The target is dihydrofolate reductase from Actinomycetaceae.

Target sequence: MAVVKMIWAQDAEGKLGSGSEMLWHVPADFRHFKQSTVGFPLIMGRKSWDALGRFAPLPQRRNIVVTRNRDFIPEGGEVAFSIEEAISLASADSELVWIAGGAHIYEQAMPFADELVVTYLDLNVSTAGPVVYAPQIDPAVWEVVKAESDADWREKSGDARWKVVVYRRR

Starting minibinder sequence: MEELKEKLEKLAKKLFNNPEEFYKLFDALVDKGMDEEEALKIIVEFIDKYIEEFKADGDEELDPEDAFLAFRGVVKKIKEVLKKL

Backbone model:
């Protein structure tokens, strides 16, 4: 059975993003995402796939798009109609599977996740549009893996200082 | 003006193979009242900045994922400028 990891970045209040609008520019965190996920299947929701636009699929990874739309065809990617199906498809040829969101996907995948790889951004974005939030991390269920986590902020990259905290299911 | 257009096309070819999206941003800036030469200059300057950030050497293409980040960064900055106009 594959290890299921989720990966996301959030601001100080837990904001993830707003549809296709990019709320911040933190290139070092994007490199972290790339370095973590390259070589493994990547599961994402329809909105996250759409936000990539012409840059989909992300290279060197199976891109698996979760949607309820049975007519959806992600060119260069694969479709699944539930998070369980997506994990099953990804696990067929990998011992590690990544969940890349969005918010609805993180909520659905939380019961199946073994680790959470969370980037905290040292900023508080202002937004005029709708806001989605990262899932809550229950400390009764999740513990910080100190050996794999930053104790202090890494230097500013673009808009923010940033740090990565890894959580493992107790 | 022509020098800026040529530079934009060269940079877009290296990043994205399609300068049309940047011309759409140019049109939006001008429609909001920005001088045409200034609008092109700002777009080119943002593109140059993000290319340097990803350590692309001159005529080399960024890998698709770095290009995506560079593109989204430029779009974000131009939209911030548009909001002020």
């Amino acid at each position: 059975m594959a290890v299921v990891k989720m990966i996301w970045a959030q601001d100080a209040e837990g904001k993830l993003g707003s549809g296709s609008e990019m709320l911040w520019h933190v290139p070092a965190d994007f490199r972290h995402f790339k370095q973590s996920t390259v070589g493994f299947p990547l599961i994402m929701g329809r909105k996250s796939w759409d936000a990539l636009g012409r840059f989909a699929p992300l290279p060197q990874r199976r891109n698996i798009v979760v949607t309820r739309n049975r007519d959806f065809i992600p060119e260069g990617g694969e479709v699944a109609f539930s998070i369980e199906e997506a994990i099953s498809l990804a696990s067929a040829d990998s011992e590690l599977v990544w969940i890349a969101g969005g918010a609805h996907i993180y909520e659905q995948a939380m019961p199946f996740a073994d680790e959470l790889v969370v980037t905290y951004l040292d900023l508080n974005v202002s937004t005029a549009g709708p806001v989605v939030y990262a899932p809550q991390i229950d400390p009764a269920v999740w513990e910080v893996v100190k050996a794999e986590s930053d104790a202090d902020w890494r230097e500013k990259s673009g808009d923010a200082r940033w740090k990565v905290v890894v959580y493992r299911r107790r | 003006m022509e020098e800026l257009k040529e530079k934009l096309e060269k940079l877009a070819k290296k990043l994205f193979n399609n300068p049309e999206e940047f011309y759409k941003l140019f049109d939006a800036l001008v429609d909001k009242g920005m001088d045409e030469e200034e609008a092109l200059k700002i777009i080119v300057e943002f593109i140059d900045k993000y290319i340097e950030e990803f350590k692309a050497d001159g005529d080399e293409e960024l890998d698709p994922e770095d290009a995506f980040l560079a593109f989204r960064g430029v779009v974000k900055k131009i939209k911030e400028v548009l909001k002020k106009l």

Nothing was measured in a lab: the structures were computed, and each effect was judged from the predicted interface.

The first mutant made the replacements E21K+R72L in the starting binder, and computed binding went down. One reversed a charge in helix 2, and the other exchanged a long, positive side chain in helix 4 for a shorter hydrophobic one. Neither design could be placed reliably on the target, so there were no contacts to explain the drop.

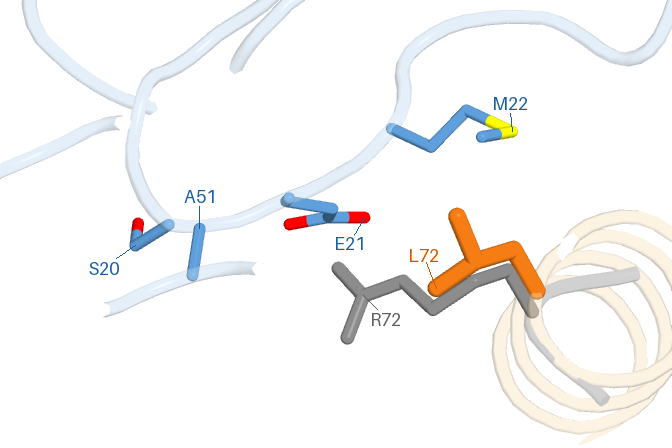
Binder replacement R72L near target S20, E21, M22 and A51, with the old side chain in gray, the new one in orange and target residues in blue. Each close-up shows one of several predicted models, with close polar atoms joined by dashes; the text goes by what most predictions agree on, which may be fewer bonds.

E65Q+K76D, also made from the starting design, was disfavored by the calculation. It removed one negative charge from helix 4 and turned a lysine farther along into an acid. The binder's position remained uncertain, leaving the cause unknown.

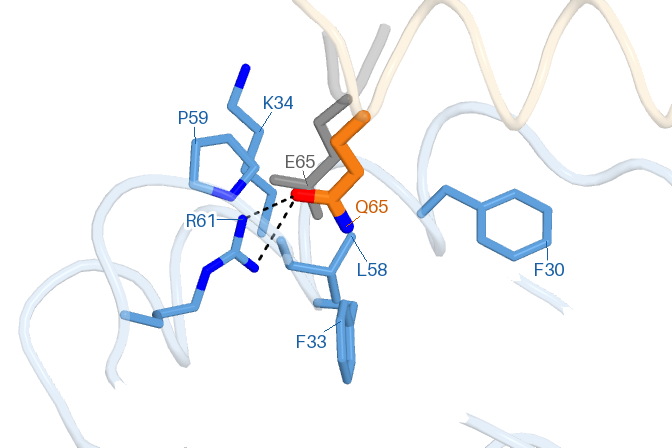
Binder replacement E65Q among target F30, F33, K34, L58, P59 and R61.

F68K+L69R was expected to hurt. Two neighboring hydrophobic residues in helix 4 became positively charged. Charges are costly to bury, so this may have spoiled a potential binding surface, but there was no dependable model of the complex to check that against.

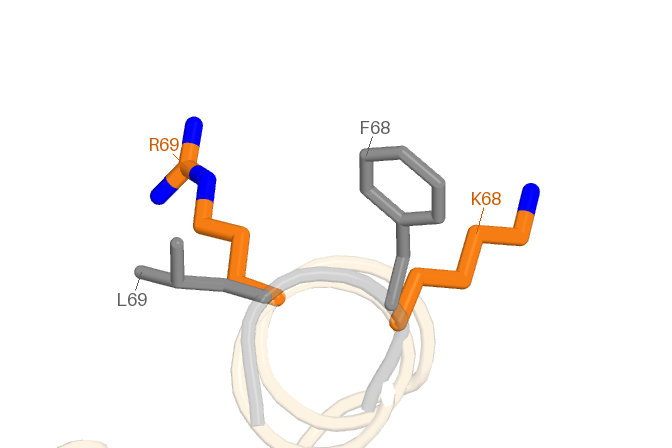
Binder replacements F68K+L69R, with the old binder laid onto the new pose and no target residue close enough to draw.

With E53S+D63R+D66E, computed binding fell. The mutant removed an acid from helix 3, reversed a charge in the following loop and lengthened an acid in helix 4. Again no clear binding arrangement emerged, and the three effects could not be separated.

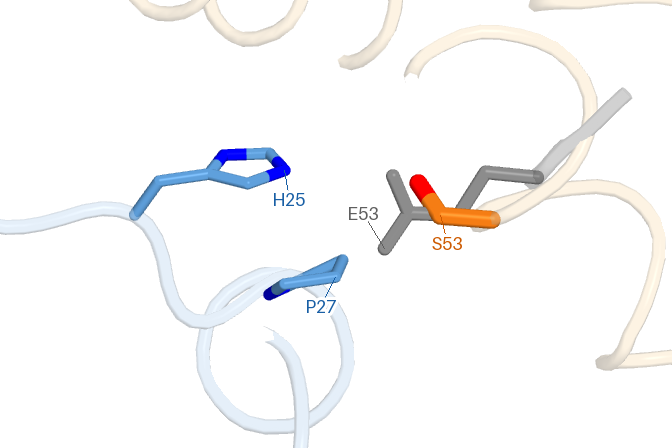
Binder replacement E53S beside target H25 and P27.

E65S left computed binding about the same. Trading this helix 4 glutamate for a small, neutral serine did not settle the binder on the target, and the starting design was kept. A neutral result in so uncertain a complex said little about what the position might do in a well-formed interface.

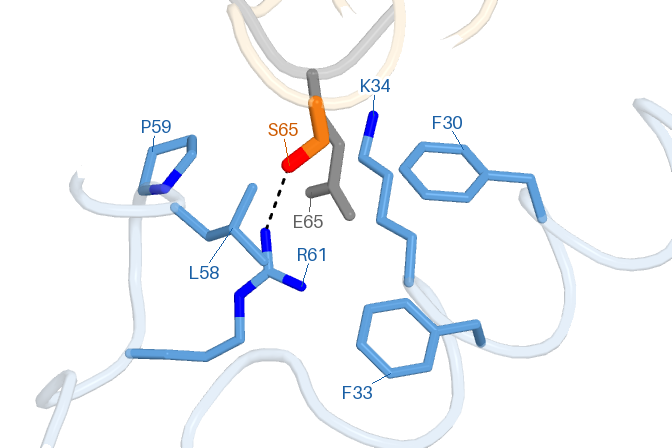
Binder replacement E65S with target F30, F33, K34, L58, P59 and R61.

The mutant F16K+E21G+R72P was disfavored. It put a charge in a loop, a glycine in helix 2 and a proline in helix 4. Glycine and proline both tend to destabilize helices, which is a plausible cause, although there were no trustworthy contacts to examine.

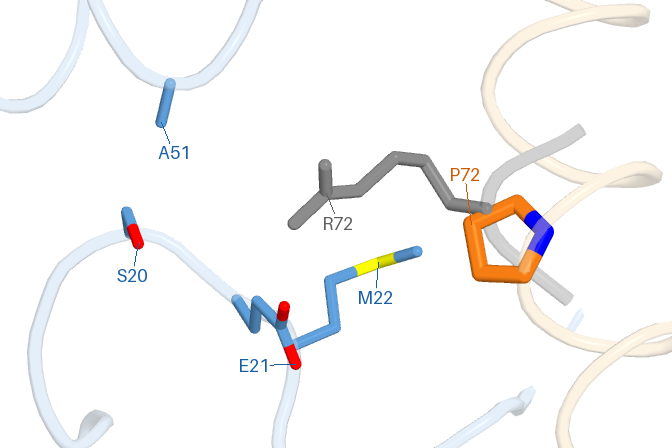
Binder replacement R72P near target S20, E21, M22 and A51.

L69F was expected to help, and it became the best design so far. With leucine at this helix 4 position, the binder had lacked a well-defined place on the target. With phenylalanine it had one, and the new ring rested against F30 in a target helix. Because the replacement came alone, the gain could be assigned to it. Both side chains are hydrophobic, so the likely advantage was the larger, flatter surface that phenylalanine offered to another aromatic ring.

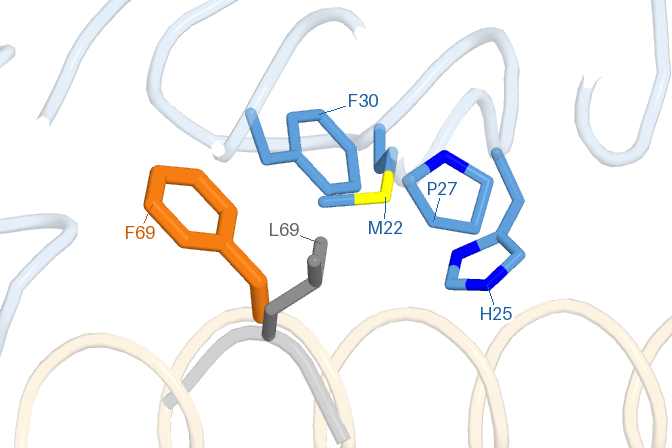
Binder replacement L69F with target M22, H25, P27 and F30.

Adding R72G+K84S to that design made no real difference to the prediction. Binder R72 had lain against target M22, which glycine only grazed, and binder F68 lost its contact with target A51. Position 84, near the end of helix 4, had no consistent contact as either lysine or serine. The result suggested that arginine was contributing little at position 72. Neither replacement was kept.

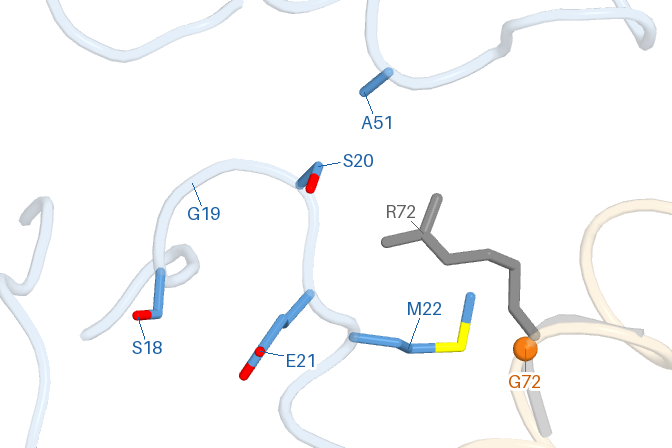
Binder replacement R72G near target S18 through M22 and A51.

N17T+K76H sent computed binding sharply up, and both replacements were carried forward. In the binder loop, N17 had made a hydrogen bond to target R54. Threonine also made one and packed against the arginine as well. In helix 4, K76 had rested on target L23 and W24 and formed a salt bridge with target D159. Histidine preserved that packing, met D159 through a hydrogen bond instead, and added another to the backbone of target M22.

Elsewhere, binder K77 took up a salt bridge with target D159, and binder E53 came against target P27. Histidine's compact ring may have suited a patch that offered both hydrophobic surface and polar partners, but its share of the gain could not be separated from threonine's.

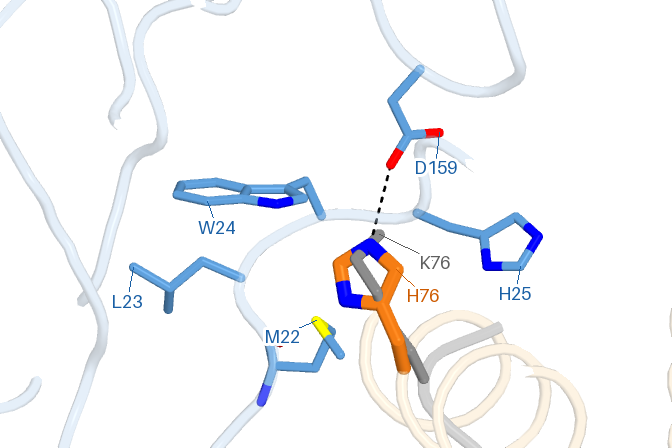
Binder replacement K76H with target M22, L23, W24, H25 and D159.

The calculation was indifferent to F54L. In helix 3, binder F54 had touched target H25, P27 and F30, whereas the smaller leucine reached only F30. The extra reach of the ring apparently mattered little, a reminder that a visible contact need not be an important one. Phenylalanine stayed.

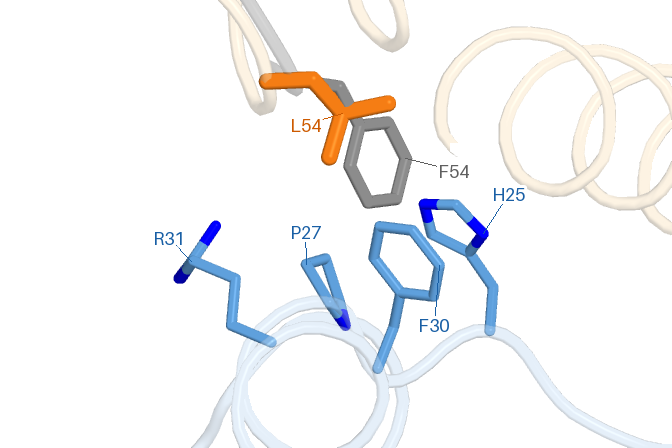
Binder replacement F54L beside target H25, P27, F30 and R31.

D66E+F68S was strongly disfavored. Binder F68 had covered a hydrophobic patch formed by target A51, L52 and F55, of which serine retained only F55. At position 66, glutamate kept aspartate's salt bridge to target K34 and also touched target F30.

The disturbance spread. Binder F71 parted from target F55, binder F54 from target H25, and binder H76 lost its hydrogen bond to target D159. New contacts from binder E65 to target F30, and from binder F69 to target M22 and H25, did not compensate. Stripping a large ring from a hydrophobic patch was the most natural explanation, although F68S was never tried alone.

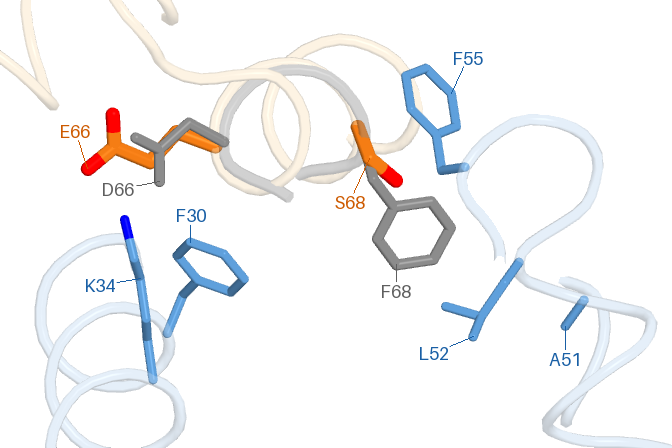
Binder replacements D66E+F68S with target F30, K34, A51, L52 and F55.

For E65D+D66E, computed binding went down. Both replacements preserved charge and changed only length. Binder E65 had lain along target K34, L58 and P59 while forming a salt bridge with target R61. The shorter aspartate held on to R61 and P59 and touched target F30, but gave up K34 and L58. Binder E66 behaved as in the previous mutant, and the bond from binder H76 to target D159 vanished again.

Binder P64 and F69 gained contacts with target P59 and M22, respectively, without rescuing the design. Since both acids kept their salt bridges, their fit seemed to matter beyond their charge.

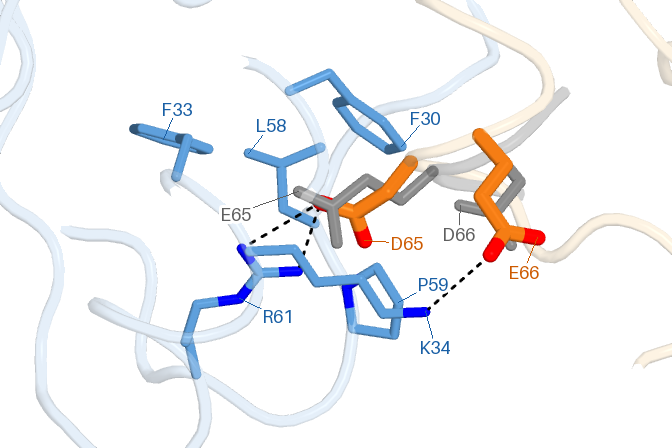
Binder replacements E65D+D66E among target F30, F33, K34, L58, P59 and R61.

F16L+D59I was favored by the calculation and became the best design so far. Both positions lay in binder loops. L16 kept the hydrogen bond from its backbone to target R54 but lost the contact that phenylalanine had made with target F55. Position 59 made no lasting contact before or after.

Binder D57 gained packing and a salt bridge with target R31, and binder D63 settled against target P59. Meanwhile, binder E21 lost a salt bridge to target R54, and binder F54 drew away from target H25 and P27. This mixture did not clearly explain the improvement, though the altered loops may have let the binder sit a little differently.

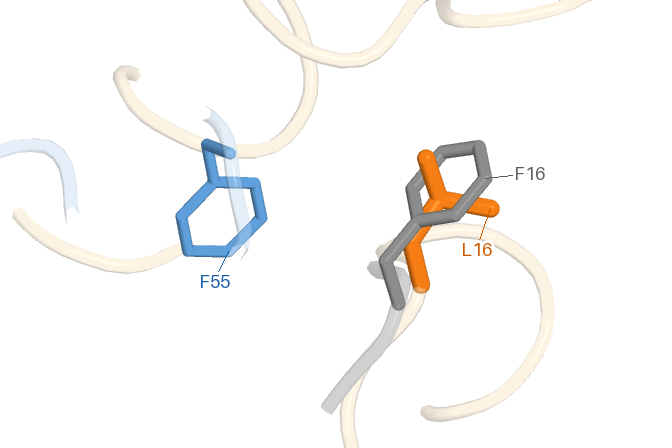
Binder replacement F16L beside target F55.

N18P+F26K+P64S raised computed binding again, and all three were kept. Binder N18 had made no stable contact from its loop, whereas proline leaned against target R54. In helix 4, S64 retained proline's packing on target F55 and added a hydrogen bond to that residue's backbone, something proline has no donor for. Position 26 in helix 2 had no regular partner on the target in either form. The new contacts were plausible sources of the gain, but neither was tested separately.

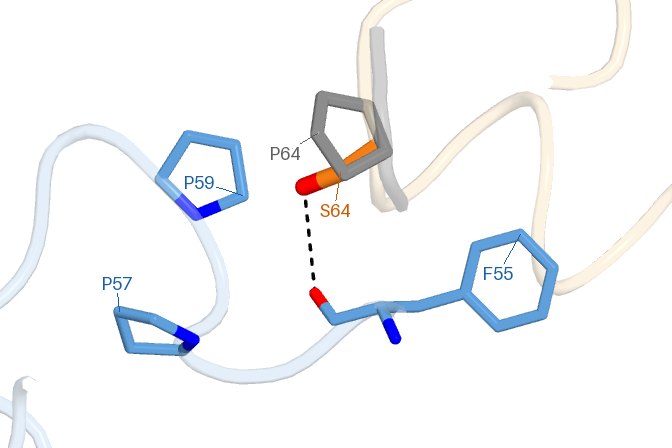
Binder replacement P64S with target F55, P57 and P59.

The neighboring helix 4 replacements R72M+G73S were expected to help, and they joined the best design so far. By then, binder R72 had been packing on target M22 and hydrogen bonding to the backbone of target S20. Methionine gave up that bond and lay against both E21 and M22 of the target. Binder G73 had only brushed target M22 and H25, while serine packed against H25 and hydrogen bonded to it.

Methionine's flexible, nonpolar chain may have fitted this target loop well, and serine supplied a polar group where glycine had no side chain. Either could have driven the gain. The earlier leucine, glycine and proline at position 72 had also come with other replacements, so they established no simple preference there.

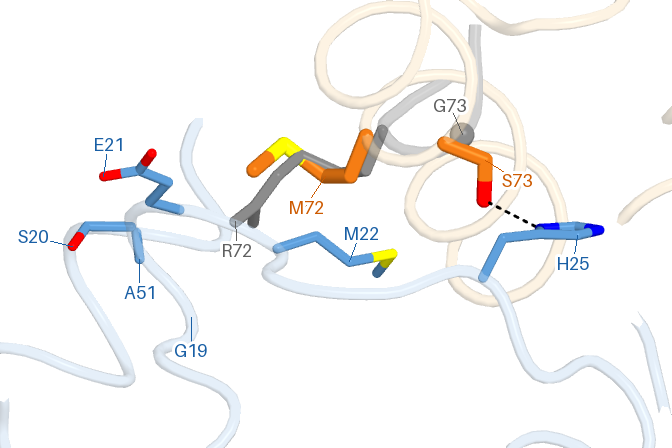
Binder replacements R72M+G73S with target G19 through M22, H25 and A51.

A67S+K79R lowered computed binding. Binder A67 had touched target F55, as did the serine that replaced it. Farther along helix 4, K79 had scarcely reached target E21, whereas arginine packed against it and formed a salt bridge. The contacts alone therefore did not account for the decline. Perhaps a hydroxyl was unwelcome beside the hydrophobic ring, or serine weakened the helix. An added salt bridge was no guarantee of a better prediction.

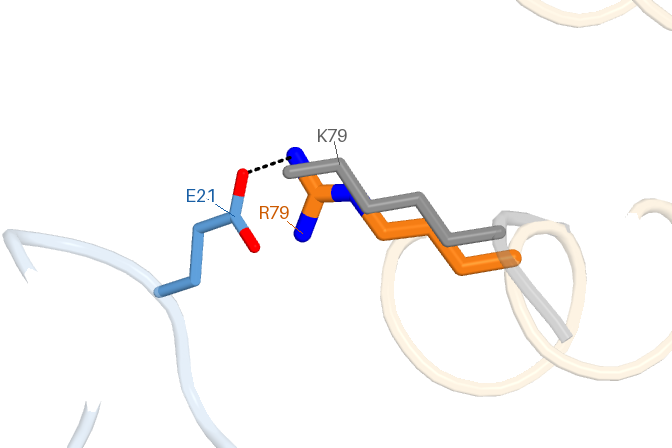
Binder replacement K79R beside target E21.

F54L+A56E, both in helix 3, was neither favored nor disfavored, and was not kept. Binder F54 had rested on target F30, while leucine made only glancing contact with target R31. Position 56 had no persistent contact either way. Binder F46 and H76 gained contacts with target H25 as binder E53 and F69 lost theirs, and binder E65 left target F30. As with F54L alone, the interface seemed able to do without this ring.

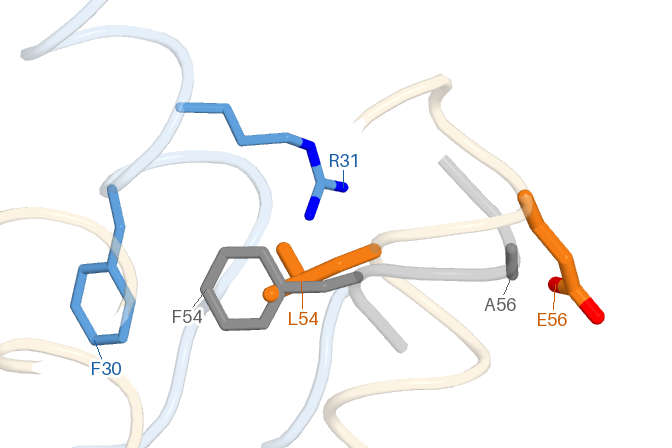
Binder replacements F54L+A56E near target F30 and R31.

The best design overall carried F16L+N17T+N18P+F26K+D59I+P64S+L69F+R72M+G73S+K76H. Its computed binding was far better than that of the starting design, and its interface was predicted with confidence.

Final sequence: MEELKEKLEKLAKKLLTPPEEFYKLKDALVDKGMDEEEALKIIVEFIDKYIEEFKADGIEELDSEDAFFAFMSVVHKIKEVLKKL

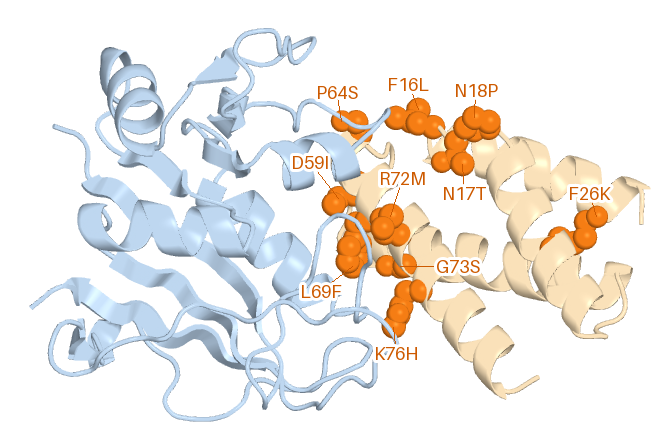
The whole final complex, with the target in pale blue, the binder in pale orange and side chains that differ from the start as orange spheres.

Taken together, the predictions favored a binder whose helix 4 presented a hydrophobic, largely aromatic face to the target. The clearest case was phenylalanine at binder position 69, which ended up against target M22, H25, P27 and F30. Beside it, binder F68 covered target L52 and F55, and binder A67 and F71 also met F55. Around this core, the favored designs had compact side chains that could both pack and hydrogen bond: binder S64 at target F55, binder S73 at target H25, and binder H76 along target M22 to W24. Binder M72 added packing on target E21 and M22, and the binder loop of L16, T17 and P18 held target R54. Those surrounding replacements were supported only in combination.

Charged binder residues completed the predicted interface, pairing D57 with target R31, D63 and D66 with target K34, E65 with target R61, and K77 with target D159. Binder position 54 tolerated either phenylalanine or leucine. The changes to avoid, all inferred from mutants with several replacements, were small polar or charged residues in place of the aromatic core, altered acid lengths at 65 and 66, proline in the middle of helix 4, and serine at 67 together with arginine at 79.